The target is the flagellar assembly factor FliW from an unclassified Butyrivibrio.

Target sequence: MKLNTRIFGEIDIEDEKIITMPFGLVGFPDLQKFALIHDKDKPVGAVWYLQSMDDPDIALPVIDPLCVKPNYNPQINEDDVELLEPLTNKNLLMLVTISVPEDITNMTVNLNAPILINVDTGKGAQIEIVWGKEEYVTKYPIYDYLKGIRE

Starting minibinder: MKFKSFRRLSAEELALFLENFSYLAEAFEKVYPNPDEIDEDTVEEFFKKLGLNNPVLVRIFMFLYGTLIRRN

Computed backbone of the complex, before any changes:
């Protein structure tokens, strides 16, 4: 699938690599098709982008939560991930969205609503966790981690 | 009502893998320069040489390889 994107210019993503999210993302419930993009020219290798294939202007920065919270292990309602089955510990990719405010020292990730992707089926969903909400907050600060990752 | 914990095997390896994906892809292409050689067997062999012989990484690499943006 070819798309002329605002951030990455023209991309051509194999249909098998397009992620289908039937419920969209928080703030974007109508966007259903995404591609994970890694731009090697960006300075932070841990940051990926969920590029909407439905709206070429929308790409959300994402990161594996283990990069910023090494013991991240939320409890999720099995009914919420039924559409992702068969989901296993071998085919799961888990990401969290990065919020980038005007003052970048206030960058956060949403640990309360991870994005789960089955890499065998290409299906994904953003899921609110059930337990661990006191530890896994919606605005978890990451600027000090990103500034210090080369150490 | 059932609750599930998604513990991912090799969580540290996966985080480092995603952080260094562009470097790994470039290194893979130097060993296997022919695009027809890109399959689960060659990816698994490549990761085995790096000490990253986790089948999770092989599956995720195969999924993500076609999404790398390369700007010359």
């Amino acid at each position: 699938m070819k798309l002329n994107t605002r951030i990455f210019g023209e991309i051509d993503i194999e249909d098998e690599k397009i992620i289908t999210m039937p419920f969209g993302l928080v703030g974007f419930p109508d966007l259903q098709k995404f591609a994970l993009i890694h731009d090697k020219d960006k300075p932070v290798g841990a940051v990926w982008y969920l590029q909407s294939m439905d709206d070429p202007d929308i790409a959300l920065p994402v990161i594996d939560p283990l990069c910023v919270k090494p013991n991240y292990n939320p409890q999720i309602n099995e009914d919420d991930v039924e559409l992702l089955e068969p989901l296993t510990n071998k085919n799961l990719l888990m990401l969290v969205t990065i919020s980038v405010p005007e003052d970048i020292t206030n960058m956060t990730v949403n640990l309360n609503a991870p994005i789960l992707i089955n890499v065998d089926t290409g299906k994904g969903a953003q899921i609110e966790i059930v337990w661990g909400k006191e530890e896994y907050v919606t605005k978890y600060p990451i600027y000090d981690y990103l500034k210090g990752i080369r150490e | 009502m059932k609750f599930k914990s998604f513990r991912r095997l090799s969580a540290e390896e996966l985080a480092l893998f995603l952080e260094n994906f562009s470097y790994l892809a470039e290194a893979f292409e130097k060993v296997y320069p022919n695009p027809d050689e890109i399959d689960e067997d060659t990816v698994e062999e490549f990761f085995k040489k790096l000490g990253l012989n986790n089948p999770v990484l092989v599956r995720i690499f195969m999924f993500l390889y076609g999404t790398l943006i390369r700007r010359n």

All structures and binding effects here are model predictions, and experiments might show something different.

Trial 1 makes the binder substitutions F3->Y and S5->K, and the modelled interaction gets stronger. In the N-terminal loop, F3 rests against target N77 and V130, whereas tyrosine reaches Q75, N77 and W131. Lysine gives up serine's hydrogen bond to target N73 but lies along both N73 and Q75. Either change could supply the gain, and both carry forward in the parent, the best design so far.

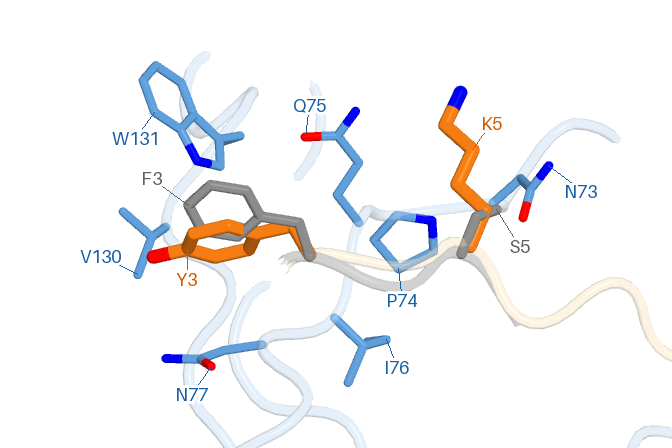
F3->Y and S5->K near target N73, Q75, N77 and W131, with old side chains gray, new ones orange and target residues blue. Here and below, any dashes link polar atoms that lie close in one sampled model; the description keeps to bonds found in a majority of the models.

Trial 2 combines Y3->F, M62->L and L68->Y, which weaken the modelled interaction. The parent's Y3 meets target Q75, N77 and W131, M62 grazes target K17, and L68 touches target H38. The variant cannot be placed reliably, so its contacts offer no explanation.

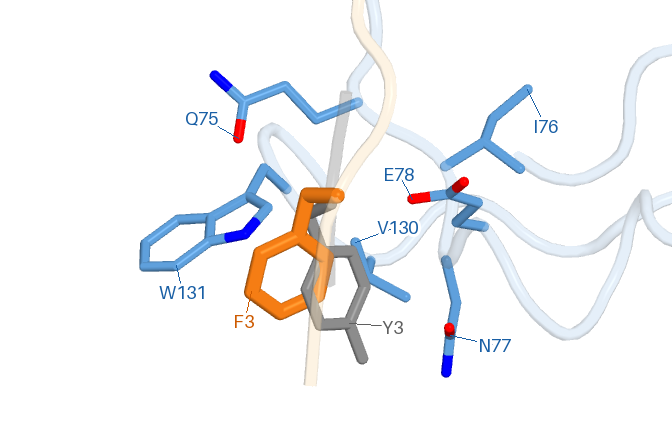
Y3->F beside target Q75, N77 and W131.

With L64->M and T67->I in trial 3, the modelled interaction is weaker. L64, in the binder's third helix, sits against target L36 and W48, while T67 hydrogen-bonds to the L36 backbone. Isoleucine has no hydroxyl for such a bond, a possible cost, though the variant's placement is uncertain.

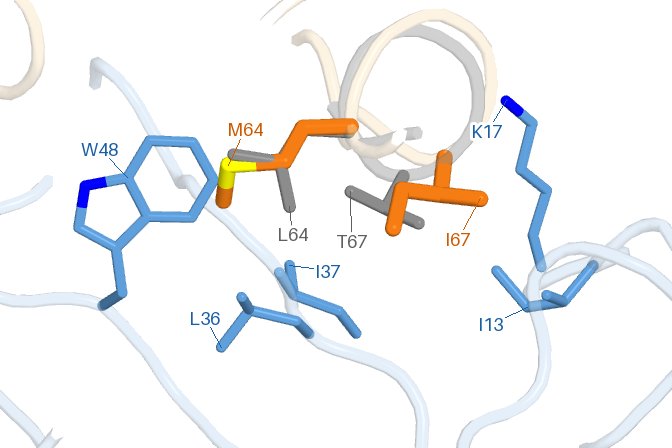
T67->I and L64->M near target L36, I37 and W48.

Trial 4 introduces K2->Y, K4->Y and L68->Y; the modelled interaction weakens. The parent's lysines form backbone hydrogen bonds with target E78 and I76, respectively, and both lie against E78. Tyrosines remove positive charge near that acid, and L68->Y again adds bulk by target H38. With no dependable pose, these remain guesses at the cause.

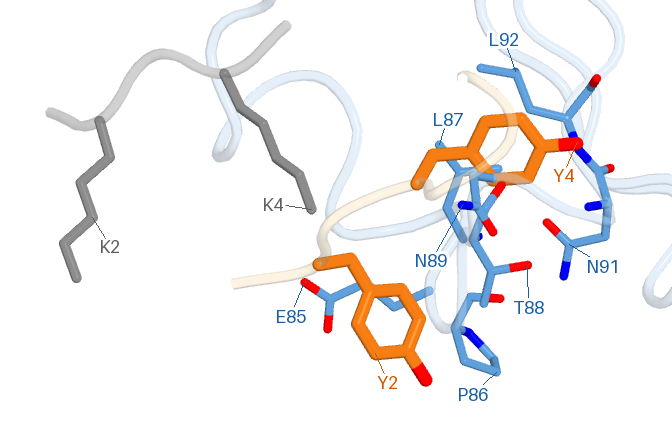
K2->Y and K4->Y laid onto the parent's pose, with target E85, L87, N89 and L92.

V56->Q and F63->D, in trial 5, make the modelled interaction much weaker. In the parent's third helix, V56 touches target K90 and F63 nestles against target K17, I19 and V119. A carboxylate probably suits that largely hydrocarbon patch poorly, but the pose is unresolved and glutamine may contribute.

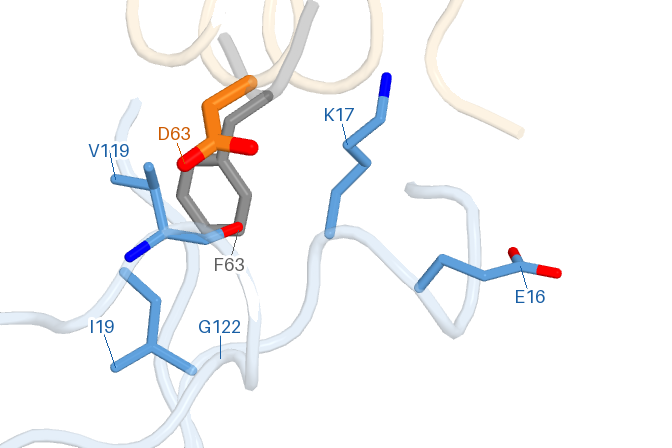
F63->D laid onto the parent's pose, near target K17, I19 and V119.

Trial 6 makes just L18->W, and the modelled interaction strengthens. This first-helix leucine contacts target W48 and D64, with a backbone hydrogen bond to W48. Tryptophan loses that bond but extends its reach to target A46, C67 and L93 and hydrogen-bonds to D64. Its broad ring and polar NH appear well suited to a hydrophobic site bordered by an acid. This variant becomes the parent.

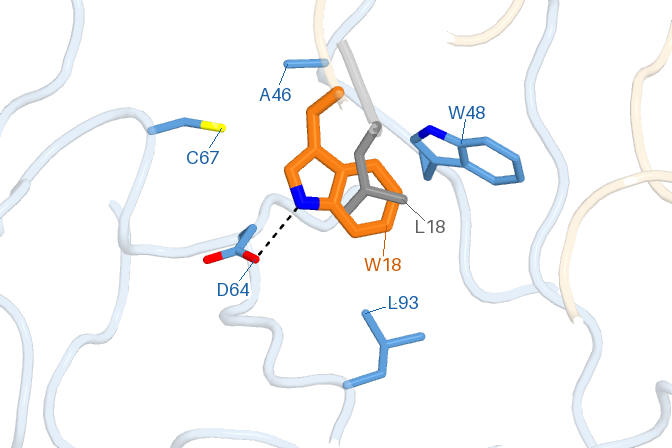
L18->W among target A46, W48, D64, C67 and L93.

In trial 7, K4->D and W18->A leave the modelled interaction far weaker. Alanine retains only target A46 and W48 of tryptophan's partners. The binder also shifts, and D4 hydrogen-bonds to target N73, leaving lysine's place by I76 and E78. Both a vacated site and an acid introduced near E78 are plausible costs.

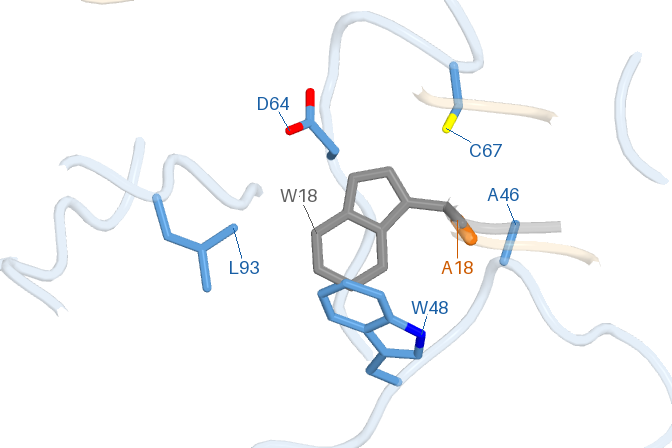
W18->A among target A46, W48, D64, C67 and L93.

Trial 8 pairs K5->Y with F63->I, and the modelled interaction weakens sharply. The parent's K5 runs along target N73 and Q75. Branched isoleucine may cover target K17, I19 and V119 less well than F63's flat ring, but no trustworthy pose emerges to separate the effects.

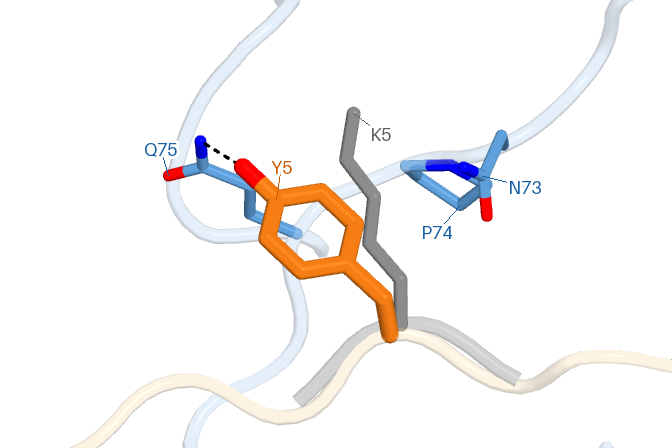
K5->Y beside target N73, P74 and Q75.

R8->S, L14->N and L64->M give a weaker modelled interaction in trial 9. R8 forms a salt bridge with target D64 and leans on L66 and M94; serine loses these and only brushes N89. N14 still meets target L66, though with a polar side chain, and M64 keeps target L36 and W48. The missing salt bridge is a likely contributor, although it is not tested alone.

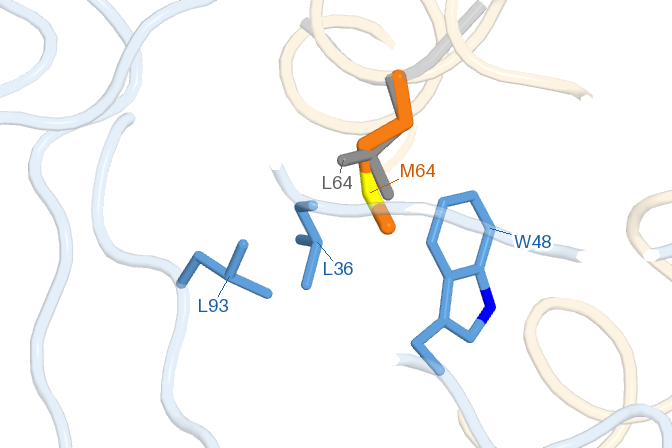
L64->M beside target L36, W48 and L93.

Trial 10 changes only M1->L, yet the modelled interaction gets weaker. Methionine lightly touches target N77 and D79, and leucine only N77. Nearby, binder Y3 loses target I76 and N77, and binder F6 loses target T88. Despite a new hydrogen bond from binder K4, the loop may be less well seated.

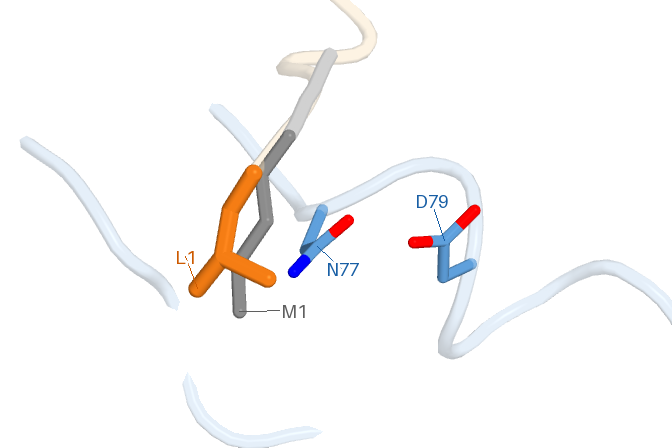
M1->L near target N77 and D79.

Trial 11 brings R7->K, L64->F and R70->Y, and the modelled interaction becomes much weaker. K7 preserves the backbone hydrogen bond to target N89, and F64 adds target L93 to leucine's partners. Y70 removes a positive charge beside target K40 but makes little contact. Salt bridges from binder E26 to target K40 and binder R71 to target D39 disappear, possibly outweighing those benefits.

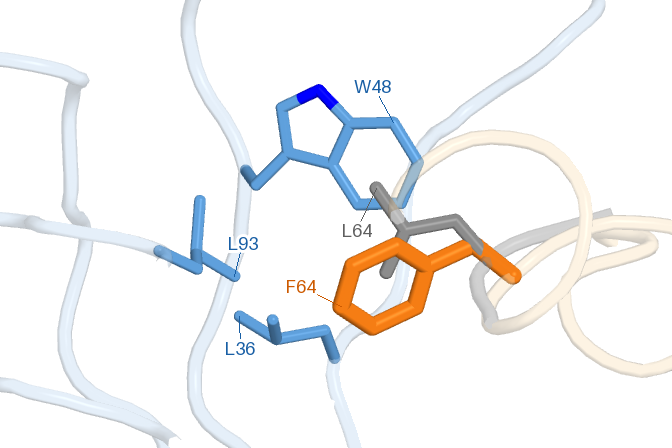
L64->F beside target L36, W48 and L93.

With I60->V and L64->F, trial 12 has a far weaker modelled interaction. Shortening position 60 forfeits its contact with target L93, which F64 now reaches. Binder W18 loses target C67, and binder E19 loses its hydrogen bond to target Y145. Both F64 variants fare badly, suggesting that the ring disturbs neighbouring contacts, though neither isolates it.

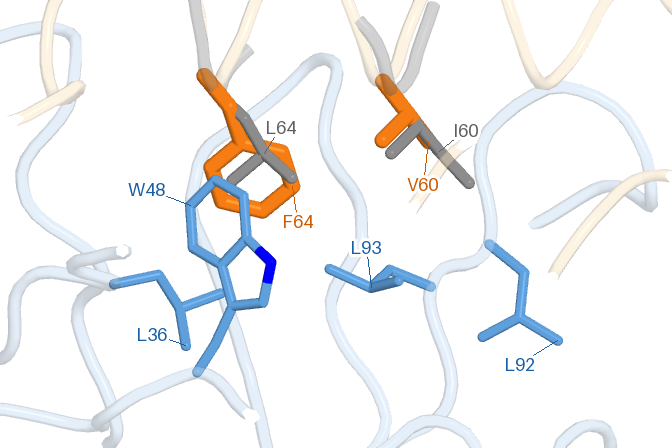
L64->F and I60->V near target L36, W48, L92 and L93.

R59->Q alone, in trial 13, greatly weakens the modelled interaction. From the third helix, arginine forms a salt bridge with target D120, which neutral glutamine cannot do. The variant has no reliable pose, but the size of the loss suggests that this charge pair helps anchor the helix.

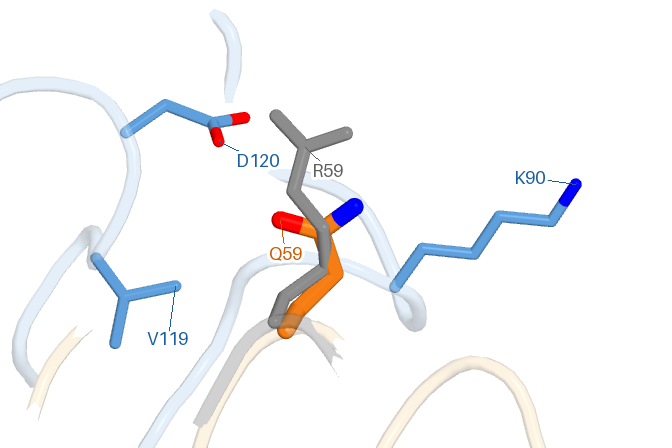
R59->Q near target K90, V119 and D120.

Trial 14 tries I69->D and R70->M, and the modelled interaction stays about the same. In the C-terminal loop, I69 touches target I37 and makes backbone hydrogen bonds with H38 and K40; aspartate holds no lasting contact. Methionine replaces arginine's like-charge encounter with target K40 by a contact with target I13. Losses and gains may cancel, and the parent is kept.

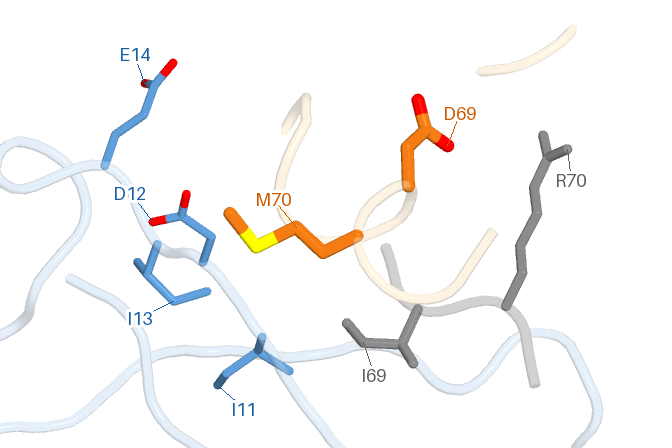
I69->D and R70->M near target I11, D12, I13 and E14, with the parent laid onto the new pose.

In trial 15, F63->L makes the modelled interaction weaker. Leucine keeps target K17 and V119 but no longer reaches I19. Being hydrophobic seems insufficient here: the site apparently favors phenylalanine's reach, consistent with the aspartate and isoleucine variants.

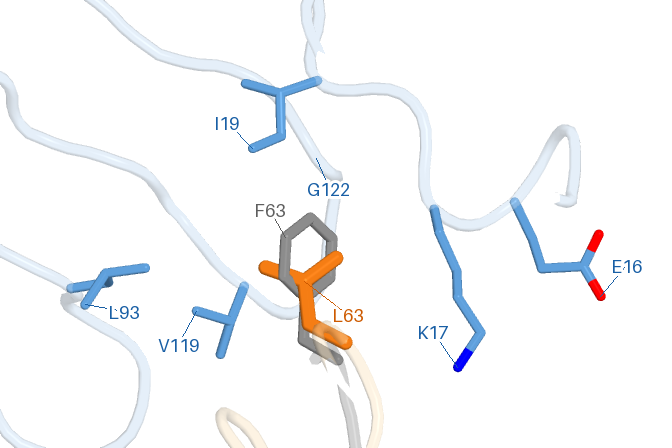
F63->L among target K17, I19 and V119.

Trial 16 combines A15->R, M62->L and L68->T, and the modelled interaction gets much stronger. Arginine's long side chain lies against target C67, which alanine scarcely reaches. L62, like methionine, only skims target K17. T68 keeps target H38 and adds K40, polar surroundings that may suit threonine. Binder T67 also gains a backbone hydrogen bond with target H38, and binder R59 a contact with target K90. The credit cannot be divided, and all three substitutions enter the parent.

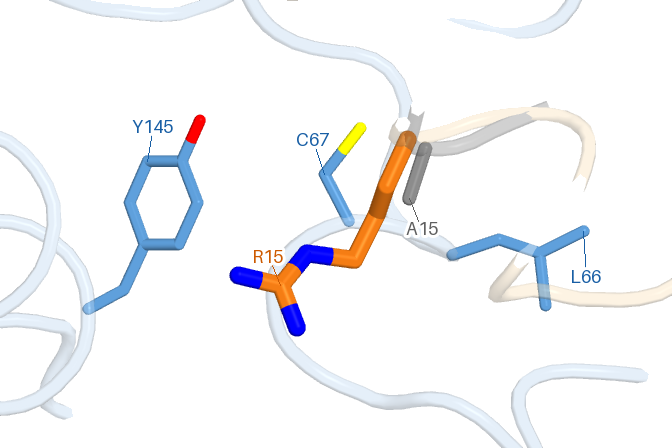
A15->R near target L66, C67 and Y145.

K2->N, V56->R and G66->P weaken the modelled interaction considerably in trial 17. The pose shifts: N2 meets target Q75 in place of lysine's backbone bond with E78, and binder Y3 leaves target Q75, N77 and W131. R56 makes only glancing contact around target K90, whose charge may repel it. Proline hardly meets the target but could constrain a loop that glycine leaves flexible.

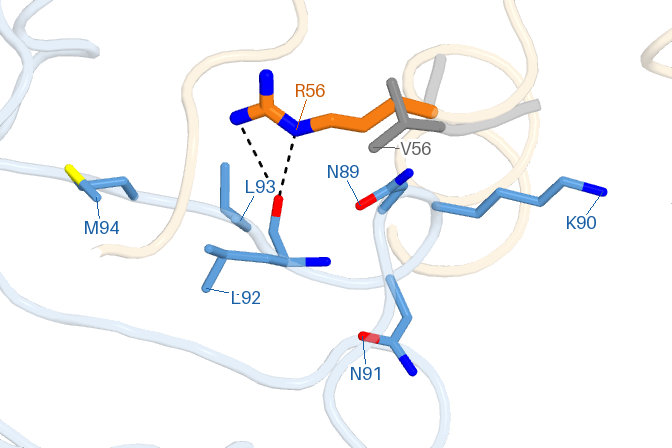
V56->R near target N89, K90 and L92.

Trial 18 makes K4->L, Y65->F and G66->P, and the modelled interaction is weaker. L4 keeps the backbone bond with target I76 but loses E78, while binder Y3 loses target I76, N77 and W131. F65 retains the backbone bond to target K17, which P66, like glycine, only brushes. The loosened N-terminal loop may be responsible, though proline is also common to this variant and the previous one.

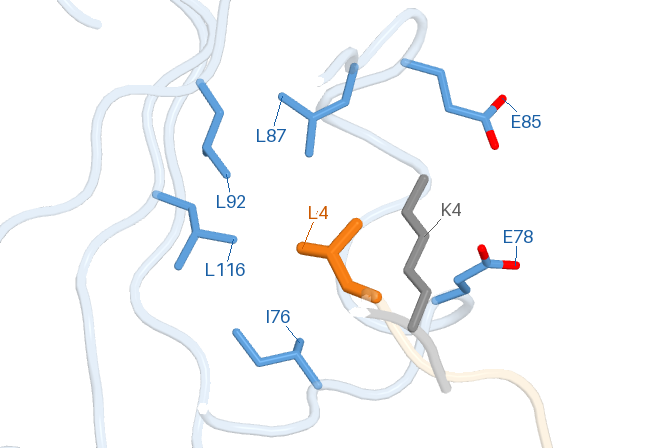
K4->L near target I76, E78, L87 and L92.

The best design overall comes from trial 16 and carries F3->Y, S5->K, A15->R, L18->W, M62->L and L68->T. Its interface is confidently predicted, and its modelled interaction is much stronger than the starting design's.

Final minibinder: MKYKKFRRLSAEELRLFWENFSYLAEAFEKVYPNPDEIDEDTVEEFFKKLGLNNPVLVRIFLFLYGTTIRRN

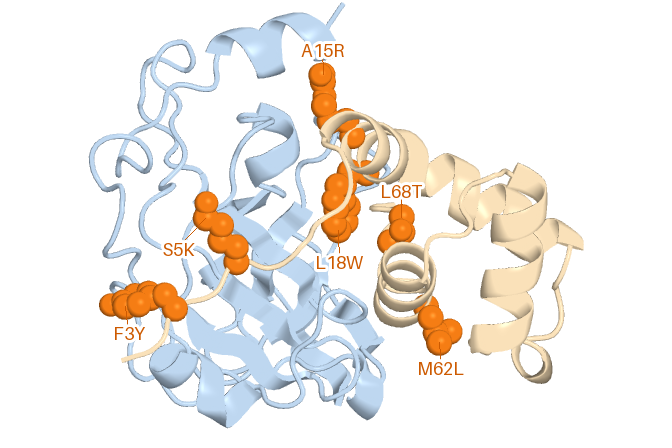
The final complex, with the target pale blue, the binder pale orange and side chains that differ from the start as orange spheres.

The predictions favor a binder that covers FliW's hydrophobic patches with well-fitted side chains and pairs with nearby acids. Single substitutions give the clearest support: tryptophan at binder position 18 for target W48, D64 and L93, phenylalanine at 63 for target I19 and V119, and arginine at 59 for target D120. Combined substitutions suggest keeping binder R8 for target D64, and binder I60 and L64 against target L93, L36 and W48.

At the ends, the predictions favor binder M1, K2, Y3, K4 and K5 along the target stretch from N73 to D79, and threonines at 67 and 68 near target H38. Binder R15 belongs to the same favored combination as T68, while positions 69 and 70 tolerate at least one joint change. Avoid shrinking binder positions 18 or 63 and neutralizing 59. With less certainty, avoid aromatic rings at 64 or 68, proline at 66, positive charge at 56 and loss of the lysines beside target E78.